Engineer: The target is a cytosolic protein from Bacillaceae, possibly just one domain of it.

Target sequence: MGFRDVIVFISSNRTETREAHQNDQLKTRYYKGSKEKVMEAVEHLIKKNGFHVKRAELERGEIIGQQQKGTKQLIIATVITVRPFKTAVDFSISTDSLLPTDFGKSKKQVISFYEQLDKTLTFIGTGIGDELL

Starting minibinder: EPYASLYFNKKYEITKVRADGKELFLEIMAEAEAYRLKYRRAKTLEERRKLAKDEIEYLKKKYEVVSLRREGGKLILKLRRRKKQ

In silico complex, binder last:
């Protein structure tokens, strides 16, 4: 089997957060807490929402999960401490579908993950990486 | 044997991933996306170079490196799964 795939990072089947996102709900969110505490909360949330965690690397601040039942999805979270006890969380959720879009599924999921994190951790702000330096 | 390649441009951004087979592709794509999320946070070329160096060192621990080639300032990292020992 000689199947090869090339990724183009412009697919609408993926939702990614970032500091200066056009959609305020998809801006990087910051929480008060150690990297360890925030990682634990993010990992727990990912598992709670039906993803199987394939890898969680505290030192790298990375969590990778997959959901293979129903519509297959890949979730990546990064957890990066920018100053002591001020920690950024970013998400990427992609959907493995034959269609060129997931009709907003991954976007709704990212927003939901952040809403749940806000309830579990102390939220500091969005897109404030420069201000915290 | 199945292999994957990660392509870094002159600014250390991962711009392309190739892999034999869907399982390896998804695995390496997940690693590339994790890198991409961190890459967008880096503000200087020096920070991005360090991030790429750290990523390559991490991948060397997890995978067998077939080659790491430089072409016109771009880097091409070719990987395959480690054999069980």
């Amino acid at each position: 089997m000689g199947f090869r795939d090339v990724i183009v990072f412009i697919s609408s089947n993926r939702t990614e957060t970032r500091e200066a996102h056009q959609n305020d709900q998809l801006k990087t969110r910051y929480y008060k807490g150690s990297k360890e505490k925030v990682m634990e909360a993010v990992e727990h949330l990912i598992k709670k929402n039906g993803f199987h965690v394939k890898r969680a690397e505290l030192e790298r601040g990375e969590i990778i999960g997959q959901q293979q039942k129903g519509t297959k999805q890949l979730i990546i979270a990064t957890v990066i401490t920018v100053r002591p006890f001020k920690t950024a969380v970013d998400f990427s959720i992609s959907t493995d579908s034959l269609l060129p879009t997931d009709f907003g599924k991954s976007k709704k999921q990212v927003i939901s993950f952040y809403e749940q994190l806000d309830k579990t951790l102390t939220f500091i702000g969005t897109g404030i990486g420069d201000e915290l330096l | 044997e199945p292999y994957a390649s990660l392509y870094f441009n002159k600014k250390y951004e991962i711009t392309k991933v190739r892999a034999d087979g869907k399982e390896l592709f998804l695995e390496i794509m997940a690693e590339a996306e994790a890198y991409r999320l961190k890459y967008r946070r880096a503000k200087t070329l020096e920070e991005r170079r360090k991030l790429a160096k750290d990523e390559i060192e991490y991948l060397k621990k997890k995978y067998e490196v077939v080659s790491l080639r430089r072409e016109g300032g771009k880097l091409i990292l070719k990987l395959r799964r480690r054999k069980k020992q």

Analyst: All structures and binding effects here are computed predictions, not measurements.

Engineer: The first trial puts L26F and R41L into the binder's first helix. What happens?

Analyst: Predicted binding is far weaker, with no reliable pose. Leu26 only grazes target Leu74, but Arg41 forms salt bridges with target Glu19 and Asp90 and hydrogen-bonds to Tyr30. Leucine can do neither, a likely cost, though the substitutions aren't separated.

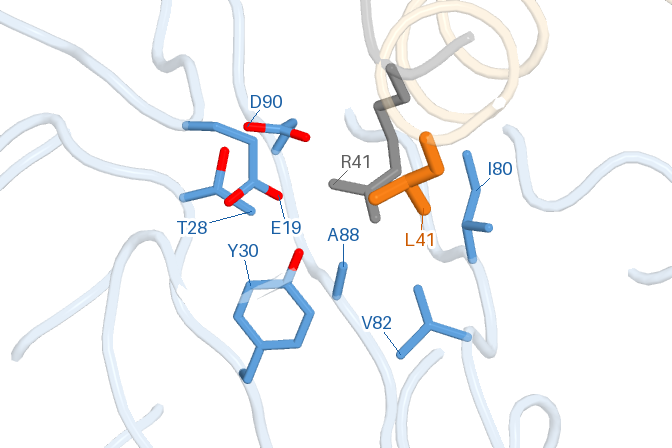
R41L on the baseline pose near target Glu19, Tyr30 and Asp90, with the old side chain gray, the new orange and target residues blue. Throughout, dashed lines are the polar contacts of just the one model drawn; the discussion ignores those that don't recur across predictions.

Engineer: What about I14T with R40I?

Analyst: The modelled interface deteriorates sharply. Loop position 14 makes no steady contact either way. Arg40 pairs with target Glu16 and hydrogen-bonds to the Thr17 backbone, whereas isoleucine merely brushes Thr17 and Arg18. A hydrophobic side chain probably suits this polar patch poorly.

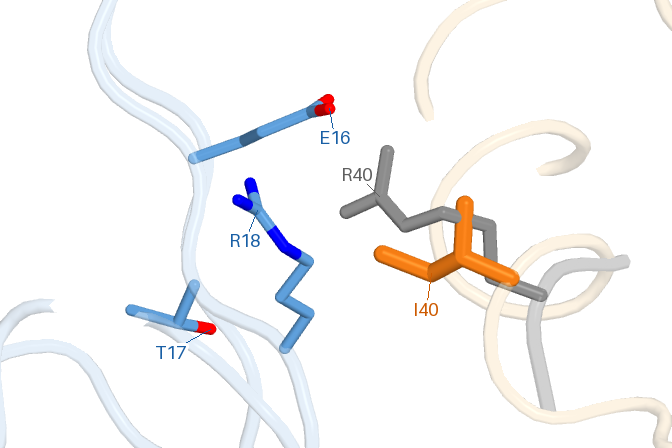
R40I beside target Glu16, Thr17 and Arg18.

Engineer: And K43N, in the loop after that helix?

Analyst: It is predicted to be very harmful, leaving the binder's placement uncertain. Lys43 forms a salt bridge with target Asp130 and lies against Leu133. Asparagine presumably lacks the necessary charge and reach.

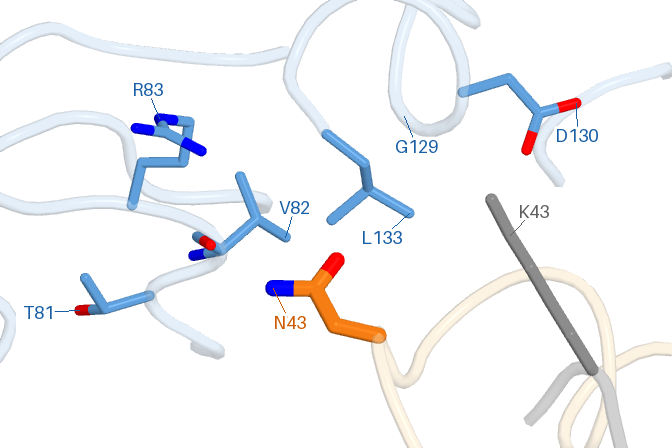
K43N on the baseline pose near target Asp130 and Leu133.

Engineer: How do D54H and K62A fare in the second helix?

Analyst: The calculation strongly disfavors them and finds no dependable pose. Asp54 only skims target Arg60, and Lys62 sits near the like-charged target Arg55. Those contacts don't explain such a large loss.

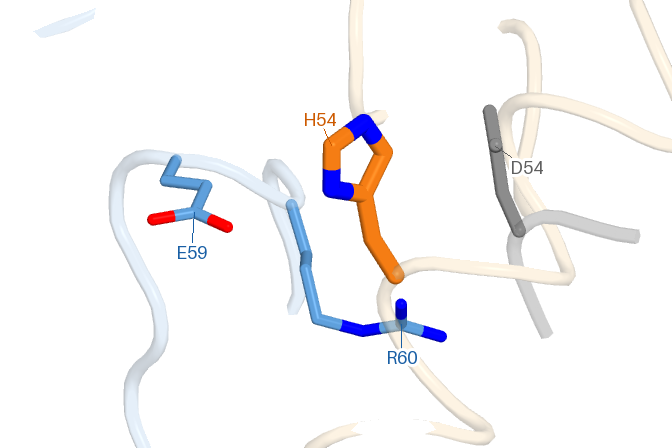
D54H on the baseline pose near target Glu59 and Arg60.

Engineer: What does A30Q do?

Analyst: Predicted binding is weaker. Ala30, in the first helix, nestles against target Ile64 and Leu74. Glutamine keeps Leu74 and hydrogen-bonds to target Lys54, but loses Ile64. This hydrophobic spot seems to prefer the small, nonpolar side chain.

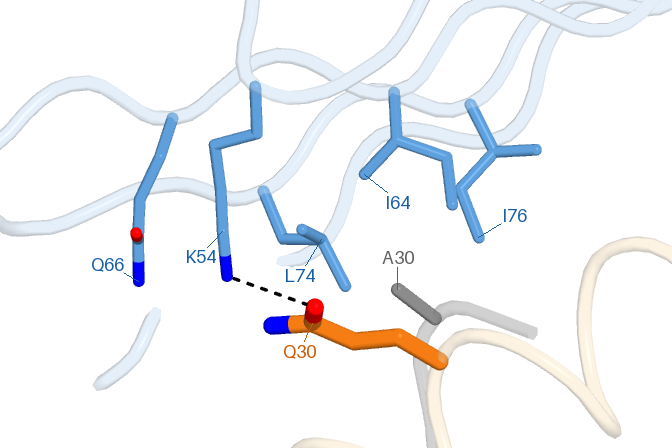
A30Q among target Lys54, Ile64 and Leu74.

Engineer: And K16D with E55D?

Analyst: Together they are computed to be very unfavorable, with no trustworthy pose. Lys16, on a strand, rests on target Val6, while Glu55, in the second helix, pairs with target Arg60 near Glu62. The shorter aspartates may miss these partners, but either could be responsible.

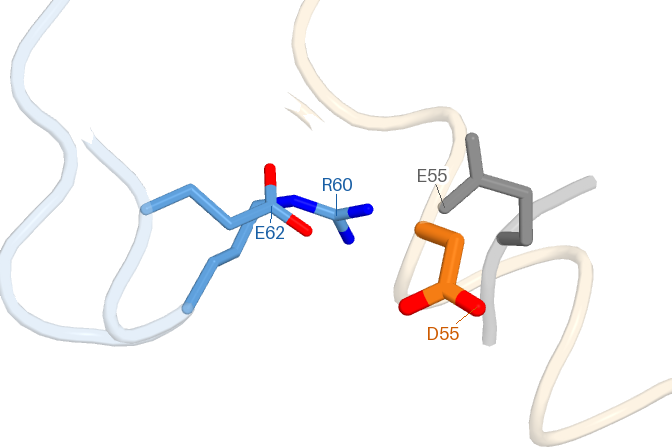
E55D on the baseline pose near target Arg60 and Glu62.

Engineer: What comes of L37I and Y58N?

Analyst: The modelled interface deteriorates badly, and the pose becomes uncertain. Leu37, in the first helix, lies on target strand residues Ile76, Thr78 and Ser92. Tyr58, in the second, hydrogen-bonds to target Arg55 and leans on Arg60. Altered branching or the missing ring could each spoil the fit.

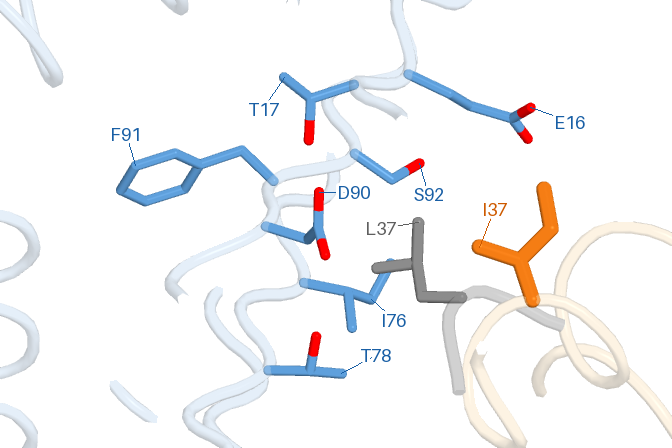
L37I on the baseline pose near target Ile76, Thr78 and Ser92.

Engineer: And Y58R alone?

Analyst: It is strongly disfavored, again without a convincing pose. A positive charge replaces the tyrosine beside target Arg55 and Arg60, so repulsion may compound the loss of the ring and its hydrogen bond.

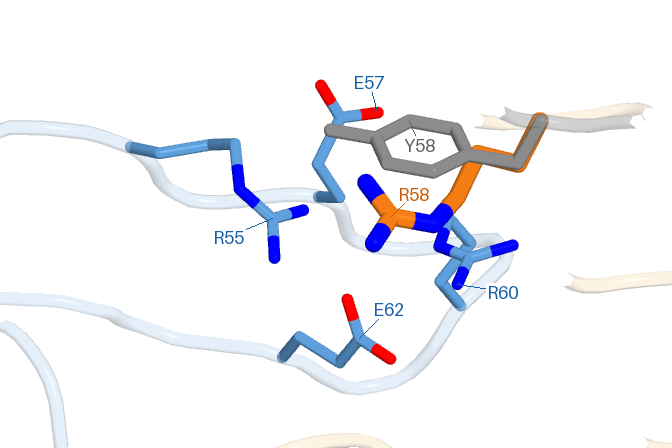
Y58R on the baseline pose near target Arg55 and Arg60.

Engineer: What if R36W accompanies E55D?

Analyst: Predicted binding is much weaker, and no pose is reliable. Arg36, in the first helix, touches target Phe9 and pairs with Glu16, a salt bridge tryptophan cannot make. E55D appears in both this setback and an earlier one, so tryptophan's share is unclear.

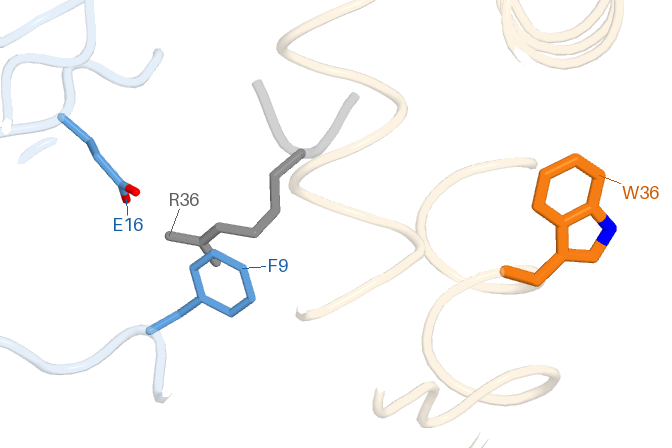
R36W on the baseline pose near target Phe9 and Glu16.

Engineer: How about D20W with K38N?

Analyst: The pair is predicted to be very harmful. Lys38, in the first helix, forms a salt bridge with target Glu62, hydrogen-bonds to the Arg60 backbone and packs against Thr78 and Ile80. Asparagine manages only a hydrogen bond to Glu62. Loop position 20 gains contact with the target's N-terminus through tryptophan, apparently without compensating.

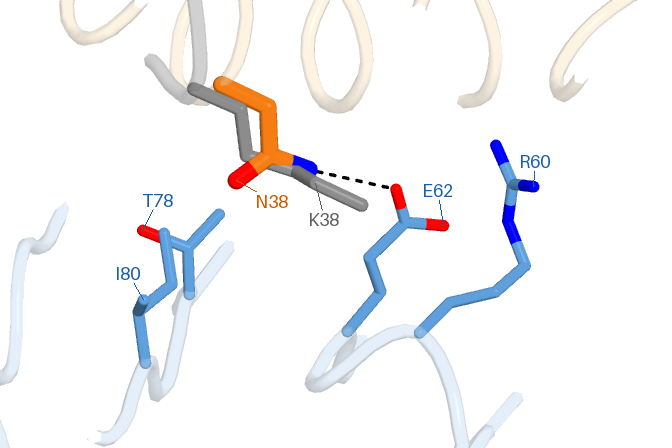
K38N among target Arg60, Glu62, Thr78 and Ile80.

Engineer: What does F25I do in the first helix?

Analyst: It is computed to be highly unfavorable, with no settled pose. Phe25 rests against target Asp5, which hardly accounts for the result. Isoleucine's branching near the backbone might disturb the helix.

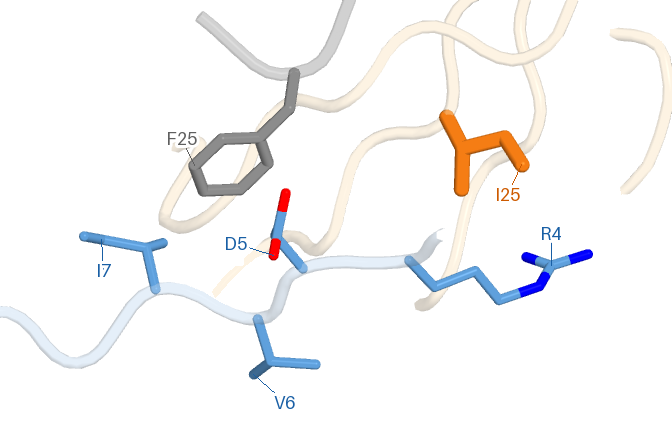
F25I on the baseline pose near target Asp5.

Engineer: And R40N?

Analyst: The modelled interface improves, making this the new baseline. Asparagine trades arginine's salt bridge with target Glu16 for a hydrogen bond and gives up the Thr17 backbone, while binder Arg36 now packs against Glu16. Given the isoleucine result, polarity may matter more here than positive charge.

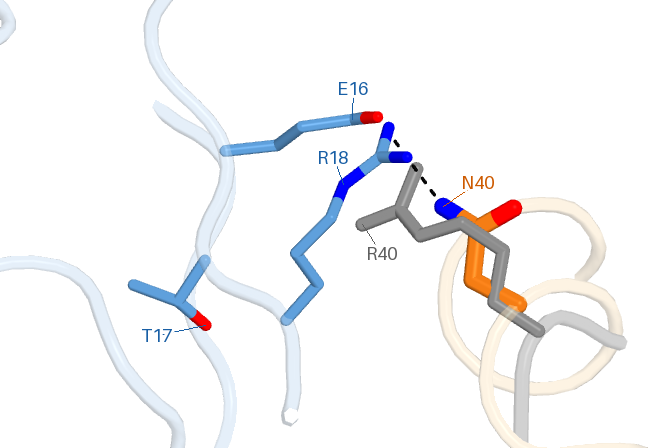
R40N beside target Glu16, Thr17 and Arg18.

Engineer: What follows from F25K and E33A?

Analyst: Predicted binding is stronger, and both join the baseline. Phe25 has no steady contact by now, and lysine just grazes target Ile7. Glu33, in the same helix, pairs with target Arg14 and hydrogen-bonds to Ser92, but sits near the negative Glu16. Alanine keeps only the packing on Ile76, which binder Ala30 now reaches too. Less repulsion and a closer fit may help, though neither substitution is isolated.

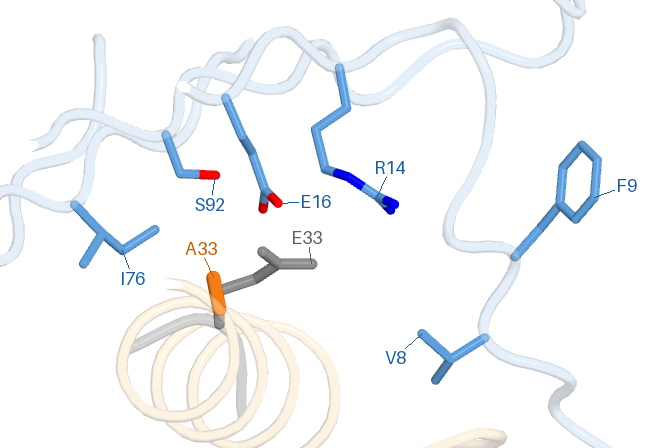
E33A among target Arg14, Glu16, Ile76 and Ser92.

Engineer: How do L37V and K38P fare?

Analyst: The calculation strongly disfavors them and cannot place the binder reliably. Leu37 now spans target Glu16, Thr78, Asp90, Phe91 and Ser92, and valine is shorter. Proline cannot supply Lys38's salt bridge to target Glu62 and tends to break helices.

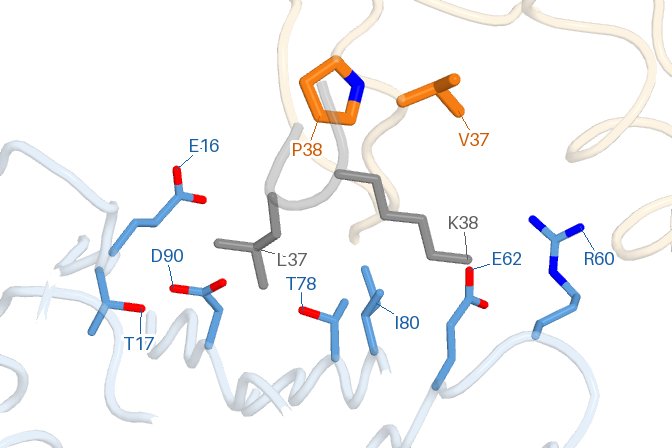
L37V and K38P on the baseline pose near target Glu62, Thr78 and Asp90.

Engineer: And L37W with K38H?

Analyst: Predicted binding is far weaker, with the pose in doubt. Tryptophan may overcrowd leucine's site by target Thr78, while histidine is shorter than lysine and usually uncharged, a poorer partner for target Glu62.

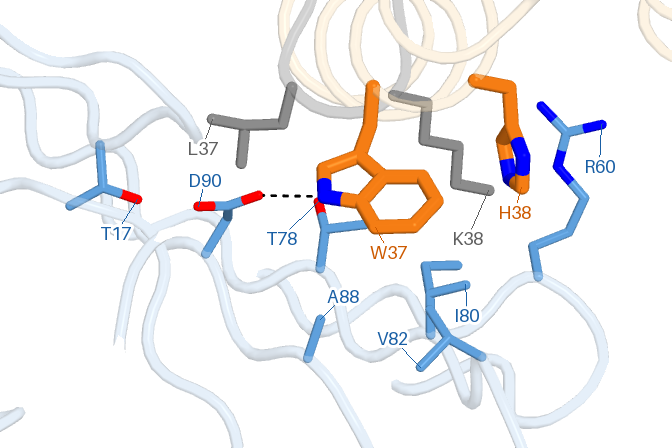
L37W and K38H near target Arg60, Thr78 and Asp90.

Engineer: What about N40Q with E55R?

Analyst: They are predicted to be helpful and enter the baseline. Asn40 has lost steady contact in the preceding design, but the longer glutamine packs against target Arg18 and hydrogen-bonds to Asp90 and the Glu19 backbone. Binder Arg55 pairs with target Glu62, despite lying near target Arg55 and Arg60. Binder Asp54 takes over the salt bridge to Arg60, and Tyr58 gains a hydrogen bond to target Glu57. Either substitution could drive the gain.

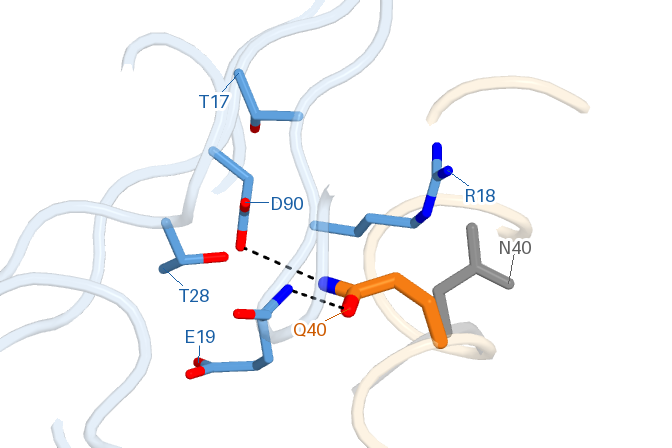
N40Q beside target Arg18, Glu19 and Asp90.

Engineer: And A34L with R36K, both in the first helix?

Analyst: The pair is predicted to be harmless but no better, so the baseline stays. Ala34 scarcely reaches the target, whereas leucine packs against its Glu62, Ile64 and Ile76. Lysine touches target Phe9 but lacks Arg36's salt bridge to Glu16 and its unfavorable proximity to Arg14. Gains and losses may cancel.

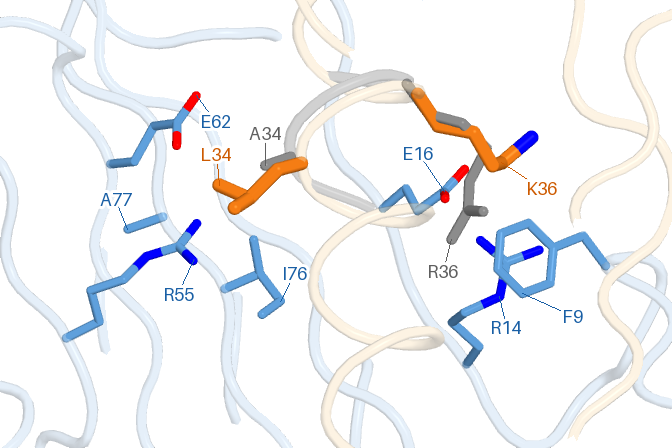
A34L and R36K near target Phe9, Glu16, Glu62 and Ile76.

Engineer: What does A34S do?

Analyst: The modelled interface deteriorates greatly. Serine hydrogen-bonds to target Glu62, but the pose shifts. Binder Glu31 and Asp54 lose their salt bridges to target Arg55 and Arg60, and Leu37 leaves Ile76. Since leucine is tolerated alongside R36K, polarity seems a likelier problem than size.

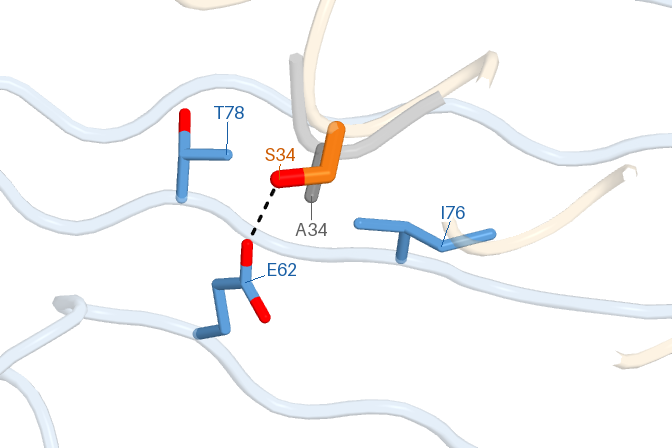
A34S beside target Glu62, Ile76 and Thr78.

Engineer: Which design comes out best?

Analyst: The one carrying F25K, E33A, R40Q and E55R relative to the start. Its predicted binding is far stronger, and its modelled interface is confident.

Final sequence: EPYASLYFNKKYEITKVRADGKELKLEIMAEAAAYRLKYQRAKTLEERRKLAKDRIEYLKKKYEVVSLRREGGKLILKLRRRKKQ

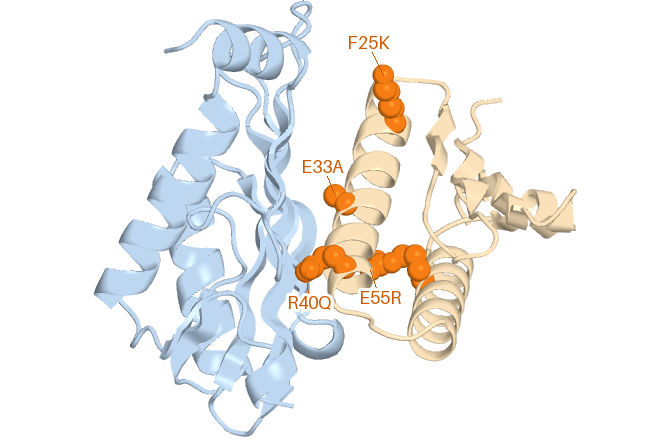
The final complex, with the target pale blue, the binder pale orange and side chains that differ from the start as orange spheres.

Engineer: So what does this target want from a binder?

Analyst: The predictions favor a helix laying nonpolar side chains on the target's strands: Ala30 and Ala33 around target Ile76, alanine or perhaps leucine at 34, and Leu37 over target Thr78 and Ser92. Around these, they favor long, positive side chains, with binder Lys38, Arg41 and Lys43 meeting target Glu62, Glu19 and Asp130 respectively, and a neutral amide at 40. On the second helix, they favor Tyr58 against the target's arginines, with binder Asp54 and Arg55 pairing with target Arg60 and Glu62.

The calculations argue against glutamine at 30, serine at 34, isoleucine at 25, asparagine at 43 and arginine at 58. Reshaping Leu37, replacing Lys38 or making 40 or 41 hydrophobic also looks costly, though that evidence comes only from paired substitutions.